Target, a DUF2019 domain-containing protein from Blautia: MKSSSRELDDKFLSSGQENIRLAIALERFFELCPQDGALYGQYRDYLKKRFRPAMEKLIRARETENVKVLFGLAEVTSVQMDELLALAQKYGNTECVLWLLSKKEEQFGFGGKDMEL

Starting antibody Fv, with heavy (HC) and light (LC) chains each numbered sequentially: VH: QVQLVQSGAEVKKPGSSVKVSCKASGGIFSDYPIGWVRQAPGQGLEWMGVISLLLGSTDYPQRFQGRVTITADESTATAYMELRSLRSDDTAVYYCARGRLGALRSGIMLYWGQGTLVTVSS VL: DIQMTQSPSSLSASVGDRVTITCRASDMIKYGLNWYQHKPGEAPKLLIYSASKLHTGVPSRFSGSGSGTDFTLTINNLQPEDFATYYCQQRYSSLSSFGGGTKVEIK

Every structure and binding outcome here comes from computation rather than experiment.

## Trial 1: HC G102N and LC D27F

Predicted binding for the HC G102N, LC D27F variant is about level with the starting design, which remains the running best. HC G102, in CDR-H3, only grazes target A23 and E27, whereas asparagine packs against A23 and hydrogen-bonds to its backbone. LC F27 reaches target M1, where aspartate has no steady contact. These added contacts bring no clear benefit.

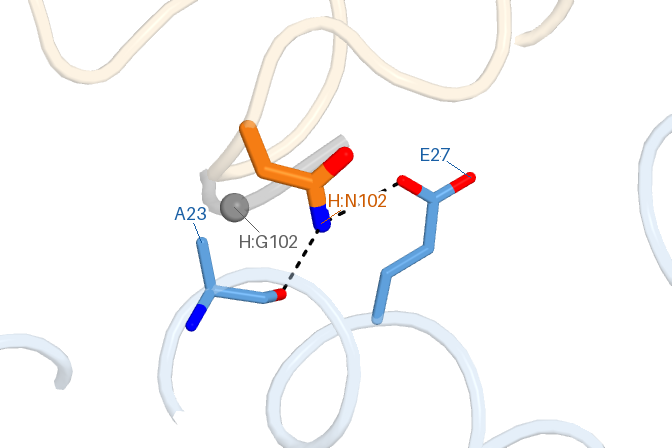
HC G102N beside target A23 and E27, with the old side chain gray, the new one orange and target residues blue. These views use one predicted model apiece and draw its polar contacts as dashes; the discussion ignores those that don't recur across predictions.

## Trial 2: HC I28L and LC Y92R

Relative to the running best, HC I28L with LC Y92R is predicted to disfavor complex formation, and neither is kept. HC I28 rests on target R60, while LC Y92 packs against target S3 and hydrogen-bonds to S4 through its backbone. The variant cannot be placed reliably, so the cost cannot be traced to either substitution.

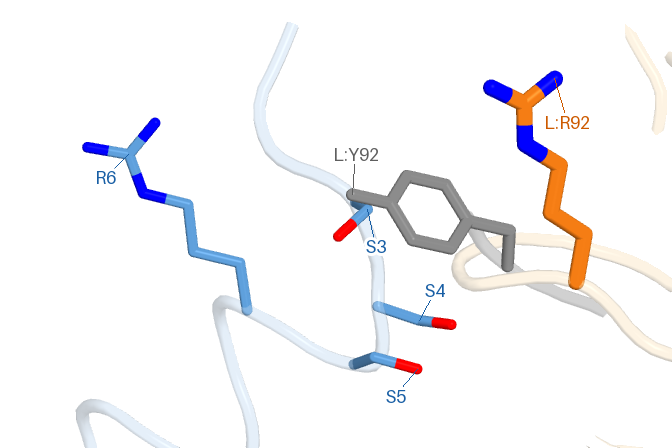
LC Y92R with target S3, S4, S5 and R6.

## Trial 3: HC L104N and LC Y31N

With HC L104N and LC Y31N introduced, predicted affinity rises, and the pair becomes the running best. HC L104 packs against target L8 and I24, while the polar asparagine only brushes L8 and E27. LC position 31 has no steady contact before or after. The contacts do not explain the gain, and neither substitution can take sole credit.

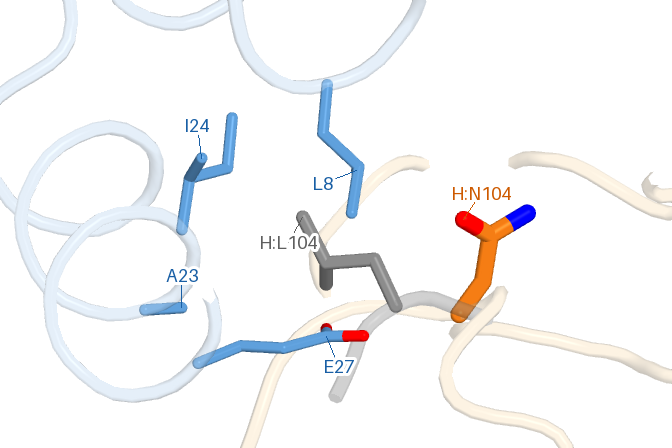
HC L104N with target L8, A23, I24 and E27.

## Trial 4: HC G99Y and LC G32L

In the HC G99Y, LC G32L variant, modelled binding is stronger than in the running best, and both are carried forward. HC position 99 makes no steady contact either way, and LC L32 gains only a light touch on target S5. Elsewhere, HC L54 loses its packing on target A23, HC L101 leaves target L58, and LC Y92 loses a hydrogen bond to the target S4 side chain. Replacing glycines may steady the loops, but the contacts themselves offer no explanation.

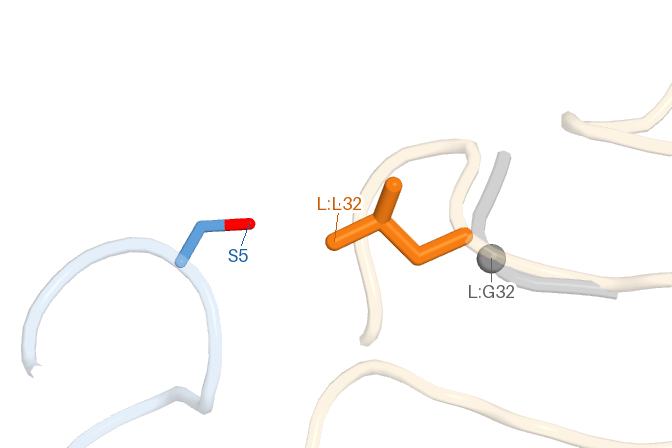
LC G32L beside target S5.

## Trial 5: HC G102R and LC S93Y

For HC G102R with LC S93Y, the computed verdict is a large loss, and both are dropped. Unlike glycine, HC R102 reaches the target K57 backbone and forms a salt bridge with E63. LC Y93 turns a faint contact into packing along target M1, K2 and S3.

Despite further new contacts elsewhere, HC R100 loses its packing and salt bridge with target E63, and HC L54 leaves target I20. The new arginine may displace an established partner of E63, though the tyrosine could share the blame.

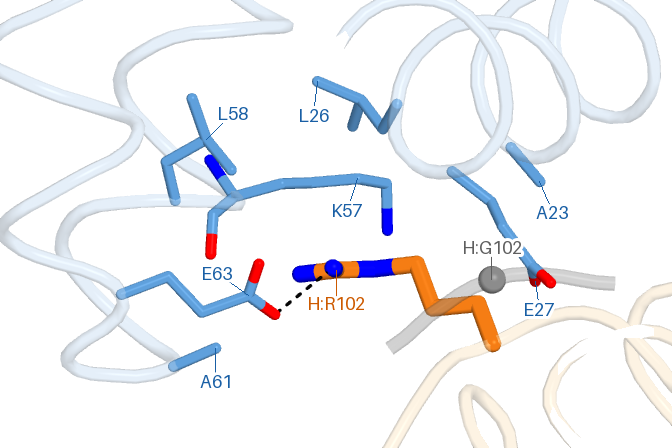
HC G102R with target A23, E27, K57 and E63 among its surroundings.

## Trial 6: HC A103I and LC S94L

HC A103I with LC S94L greatly weakens predicted affinity, so the running best stands. HC I103 keeps alanine's backbone hydrogen bond to target E27 and adds packing on L8 and I24. LC L94 lies against target K2, S4 and E7, where serine makes only glancing contact. Placing leucine among polar residues may be costly, but the contacts give no clear cause.

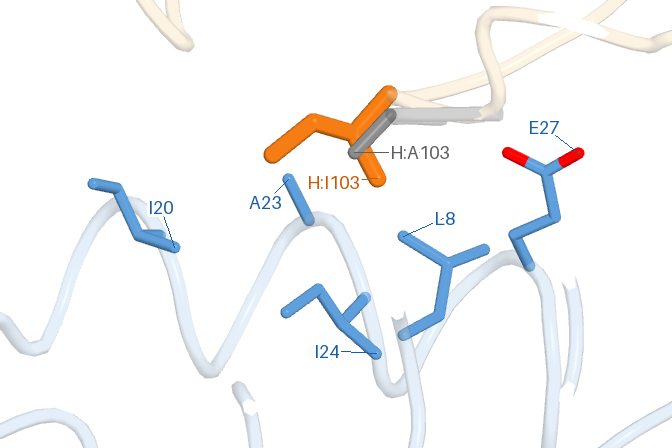
HC A103I with target L8, I20, A23, I24 and E27.

## Trial 7: LC R91N

Predicted binding for LC R91N shows a loss relative to the running best, and arginine stays. LC R91, in CDR-L3, forms a salt bridge with target E31, while the shorter, neutral asparagine merely skims target S4. Because this substitution is made alone, it suggests that a long, positive side chain matters opposite this acidic part of the helix.

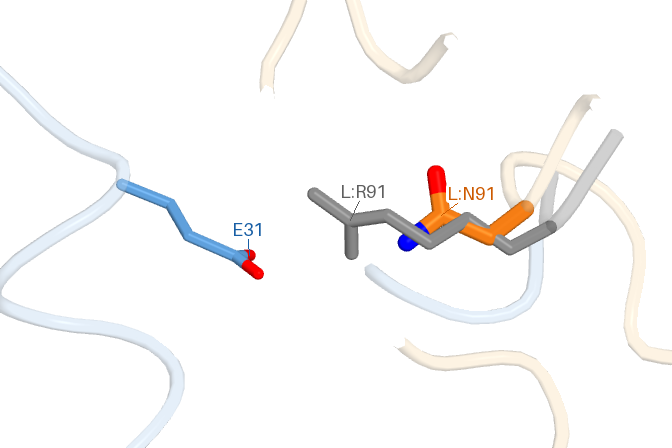
LC R91N beside target E31.

## Trial 8: HC R100H and HC N104Q

Relative to the running best, HC R100H with HC N104Q is predicted to strongly disfavor complex formation, and both are set aside. HC R100 packs and pairs its charge with target E63. By this stage HC N104 is well engaged, hydrogen-bonding to target S4 and E27 and packing against L8 and E27.

No dependable structure emerges for the variant. Histidine is shorter than arginine and mostly neutral, and glutamine pushes the amide farther out, so either could upset these contacts.

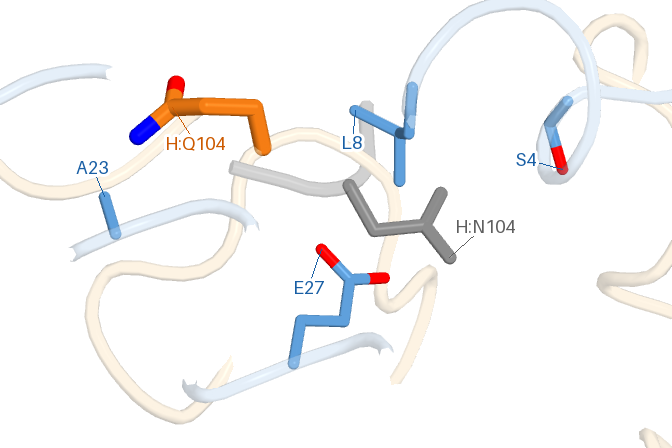
HC N104Q with target S4, L8, A23 and E27.

## Trial 9: LC Y92S

With LC Y92S introduced, predicted affinity falls, and tyrosine is retained. Serine preserves the backbone pairing with target S4, and the backbones of LC S92 and LC R91 gain hydrogen bonds to that residue. What disappears is the packing on target S3, which suggests that the aromatic side chain is worth more than the added bonds.

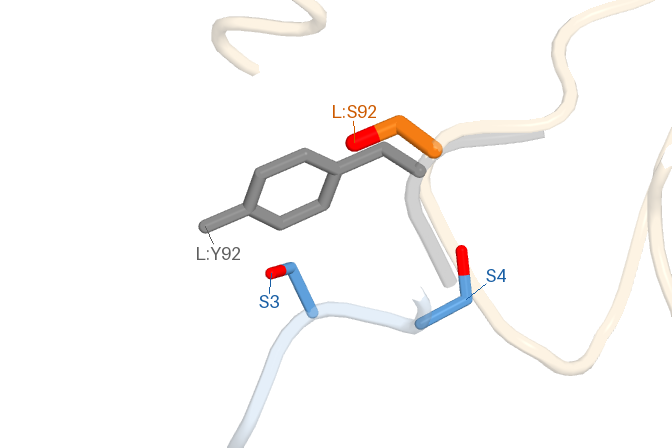
LC Y92S beside target S3 and S4.

## Trial 10: HC R105P

In the HC R105P variant, modelled binding is far stronger than in the running best, which it replaces. Proline gives up arginine's salt bridge with target E7 and scarcely meets S4. The new bonds appear elsewhere: HC N104 gains a hydrogen bond to target S5, and LC R91 a salt bridge with target E27. Proline restricts the backbone, so it may hold CDR-H3 in a shape that serves these neighbors.

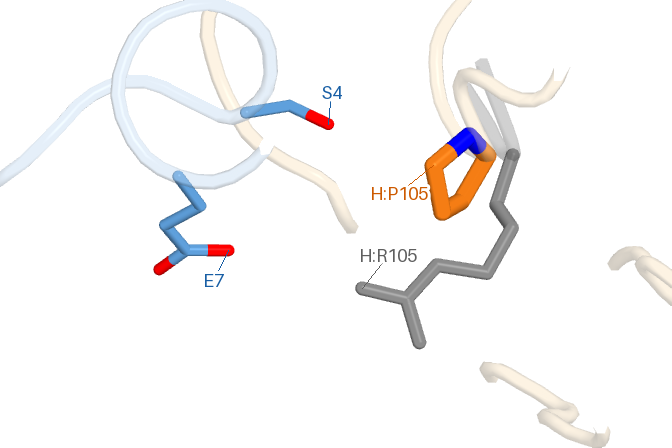
HC R105P with target S4 and E7.

## Trial 11: HC N104D and HC S106G

For HC N104D with HC S106G, the computed verdict is a large loss, and neither is adopted. HC N104 hydrogen-bonds to target S4 and S5, rests on L8 and binds E27 through its backbone, while HC S106 only grazes target S4. The variant's placement is uncertain. Aspartate could be repelled by target E27, and glycine could loosen the loop, but these effects cannot be separated.

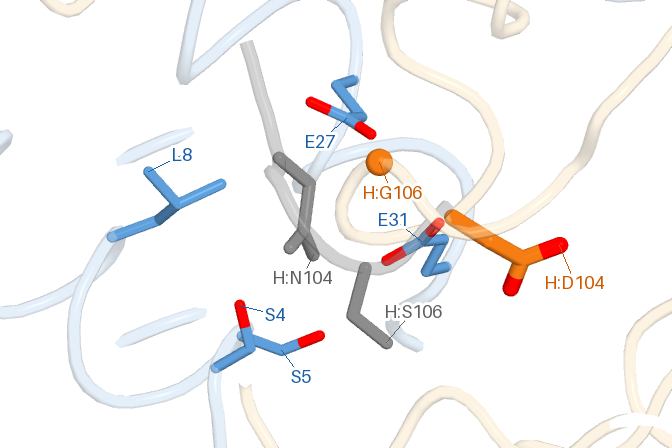
HC N104D and HC S106G laid onto the earlier design's pose, with target S4, S5, L8, E27 and E31.

## Trial 12: HC L101N

HC L101N sharply weakens predicted affinity, so leucine stays. HC L101 packs against target A61 and E63, and with asparagine there is no trustworthy model of the complex. The side chains are broadly similar in shape, which points to a need for nonpolar character here.

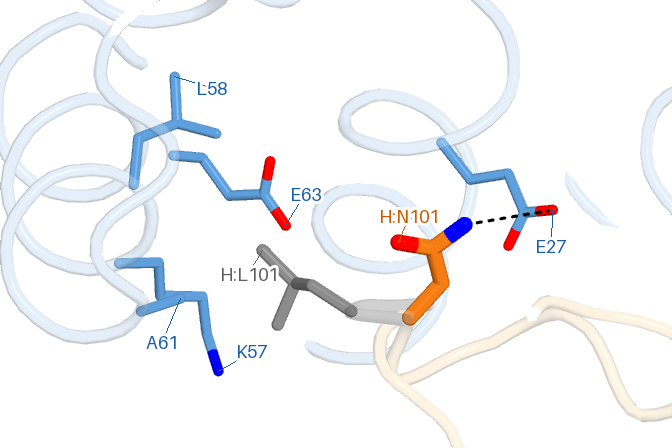
HC L101N with target E27, K57, L58, A61 and E63.

## Trial 13: HC A103Y and HC P105S

Predicted binding for HC A103Y with HC P105S falls far below the running best, and the pair is discarded. HC A103 hydrogen-bonds through its backbone to target E27, and HC P105 lightly touches target S4. The variant yields no reliable contacts to compare. Tyrosine may crowd the helix, or serine may release the restraint that proline supplies.

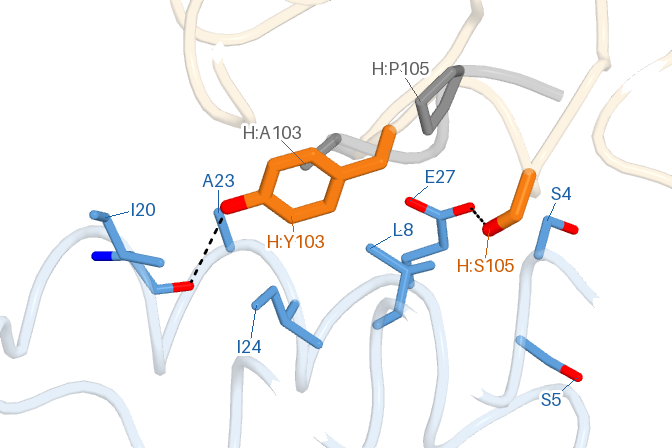
HC A103Y and HC P105S with target residues including S4, L8, I24 and E27.

## Trial 14: HC L54H and HC L101Y

Relative to the running best, HC L54H with HC L101Y is predicted to heavily disfavor complex formation, and both leucines remain. HC L54, in CDR-H2, covers target I20 and A23, while HC L101 lies against target A61 and E63. The variant has no convincing bound arrangement. More polar rings may fit these patches poorly, though neither substitution is tested alone.

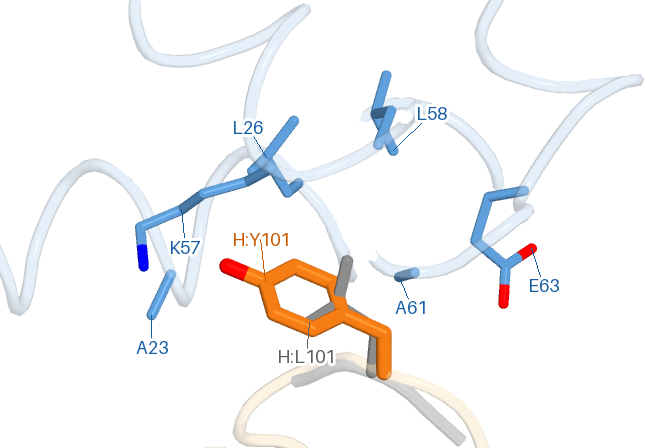
HC L101Y with target A23, L26, K57, L58, A61 and E63.

## Trial 15: HC G102L

With HC G102L introduced, predicted affinity falls steeply, and glycine is kept. Leucine packs against target E27, which glycine only brushes, and HC N104 also gains contact with E27. However, HC A103 loses its backbone hydrogen bond to target E27, and HC N104 its bond to target S5. A bulky nonpolar group may shift the loop out of register. Size alone is an unlikely cause, since polar asparagine is tolerated in trial 1 on an earlier design.

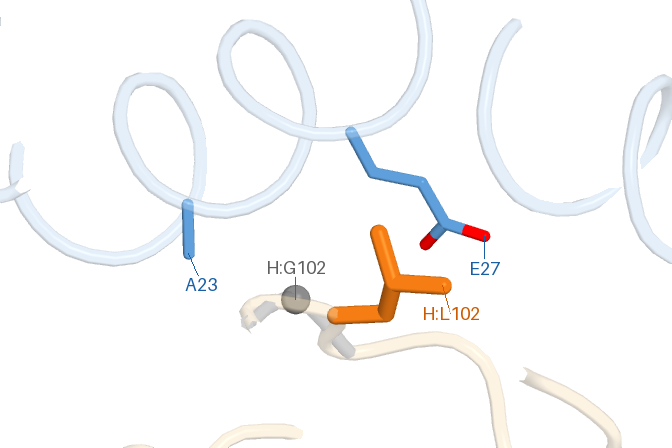
HC G102L beside target A23 and E27.

## The final design

The best design overall comes from trial 10 and carries HC G99Y, L104N and R105P with LC Y31N and G32L. It is predicted to bind far better than the start, and its interface is modelled with confidence.

Final sequence: VH: QVQLVQSGAEVKKPGSSVKVSCKASGGIFSDYPIGWVRQAPGQGLEWMGVISLLLGSTDYPQRFQGRVTITADESTATAYMELRSLRSDDTAVYYCARYRLGANPSGIMLYWGQGTLVTVSS VL: DIQMTQSPSSLSASVGDRVTITCRASDMIKNLLNWYQHKPGEAPKLLIYSASKLHTGVPSRFSGSGSGTDFTLTINNLQPEDFATYYCQQRYSSLSSFGGGTKVEIK

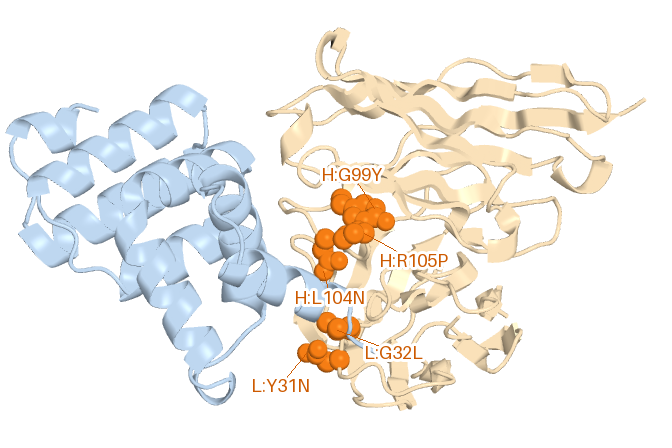
The final complex, with the target pale blue, the binder pale orange and side chains that differ from the start as orange spheres.

## What this target wants

The predictions favor an interface centered on CDR-H3. Single substitutions give the firmest evidence, supporting proline at HC 105, nonpolar leucine at HC 101 against target A61 and E63, and glycine over leucine at HC 102. They also support a positive side chain at LC 91 facing target E27 and E31, and an aromatic one at LC 92 on target S3.

Paired substitutions give more tentative support to HC R100 opposite target E63, a small HC A103 beside target E27, a neutral HC N104 bonding to target S4 and S5, and nonpolar HC L54 on target I20 and A23. HC Y99, LC N31 and LC L32 arrive in favorable pairs, but their own roles are unresolved.

The predictions argue against removing the charge at LC 91, the ring at LC 92 or the nonpolar packing at HC 101. They also discourage enlarging HC 102 or 103 merely to add contacts, since no variant that does so improves on the running best.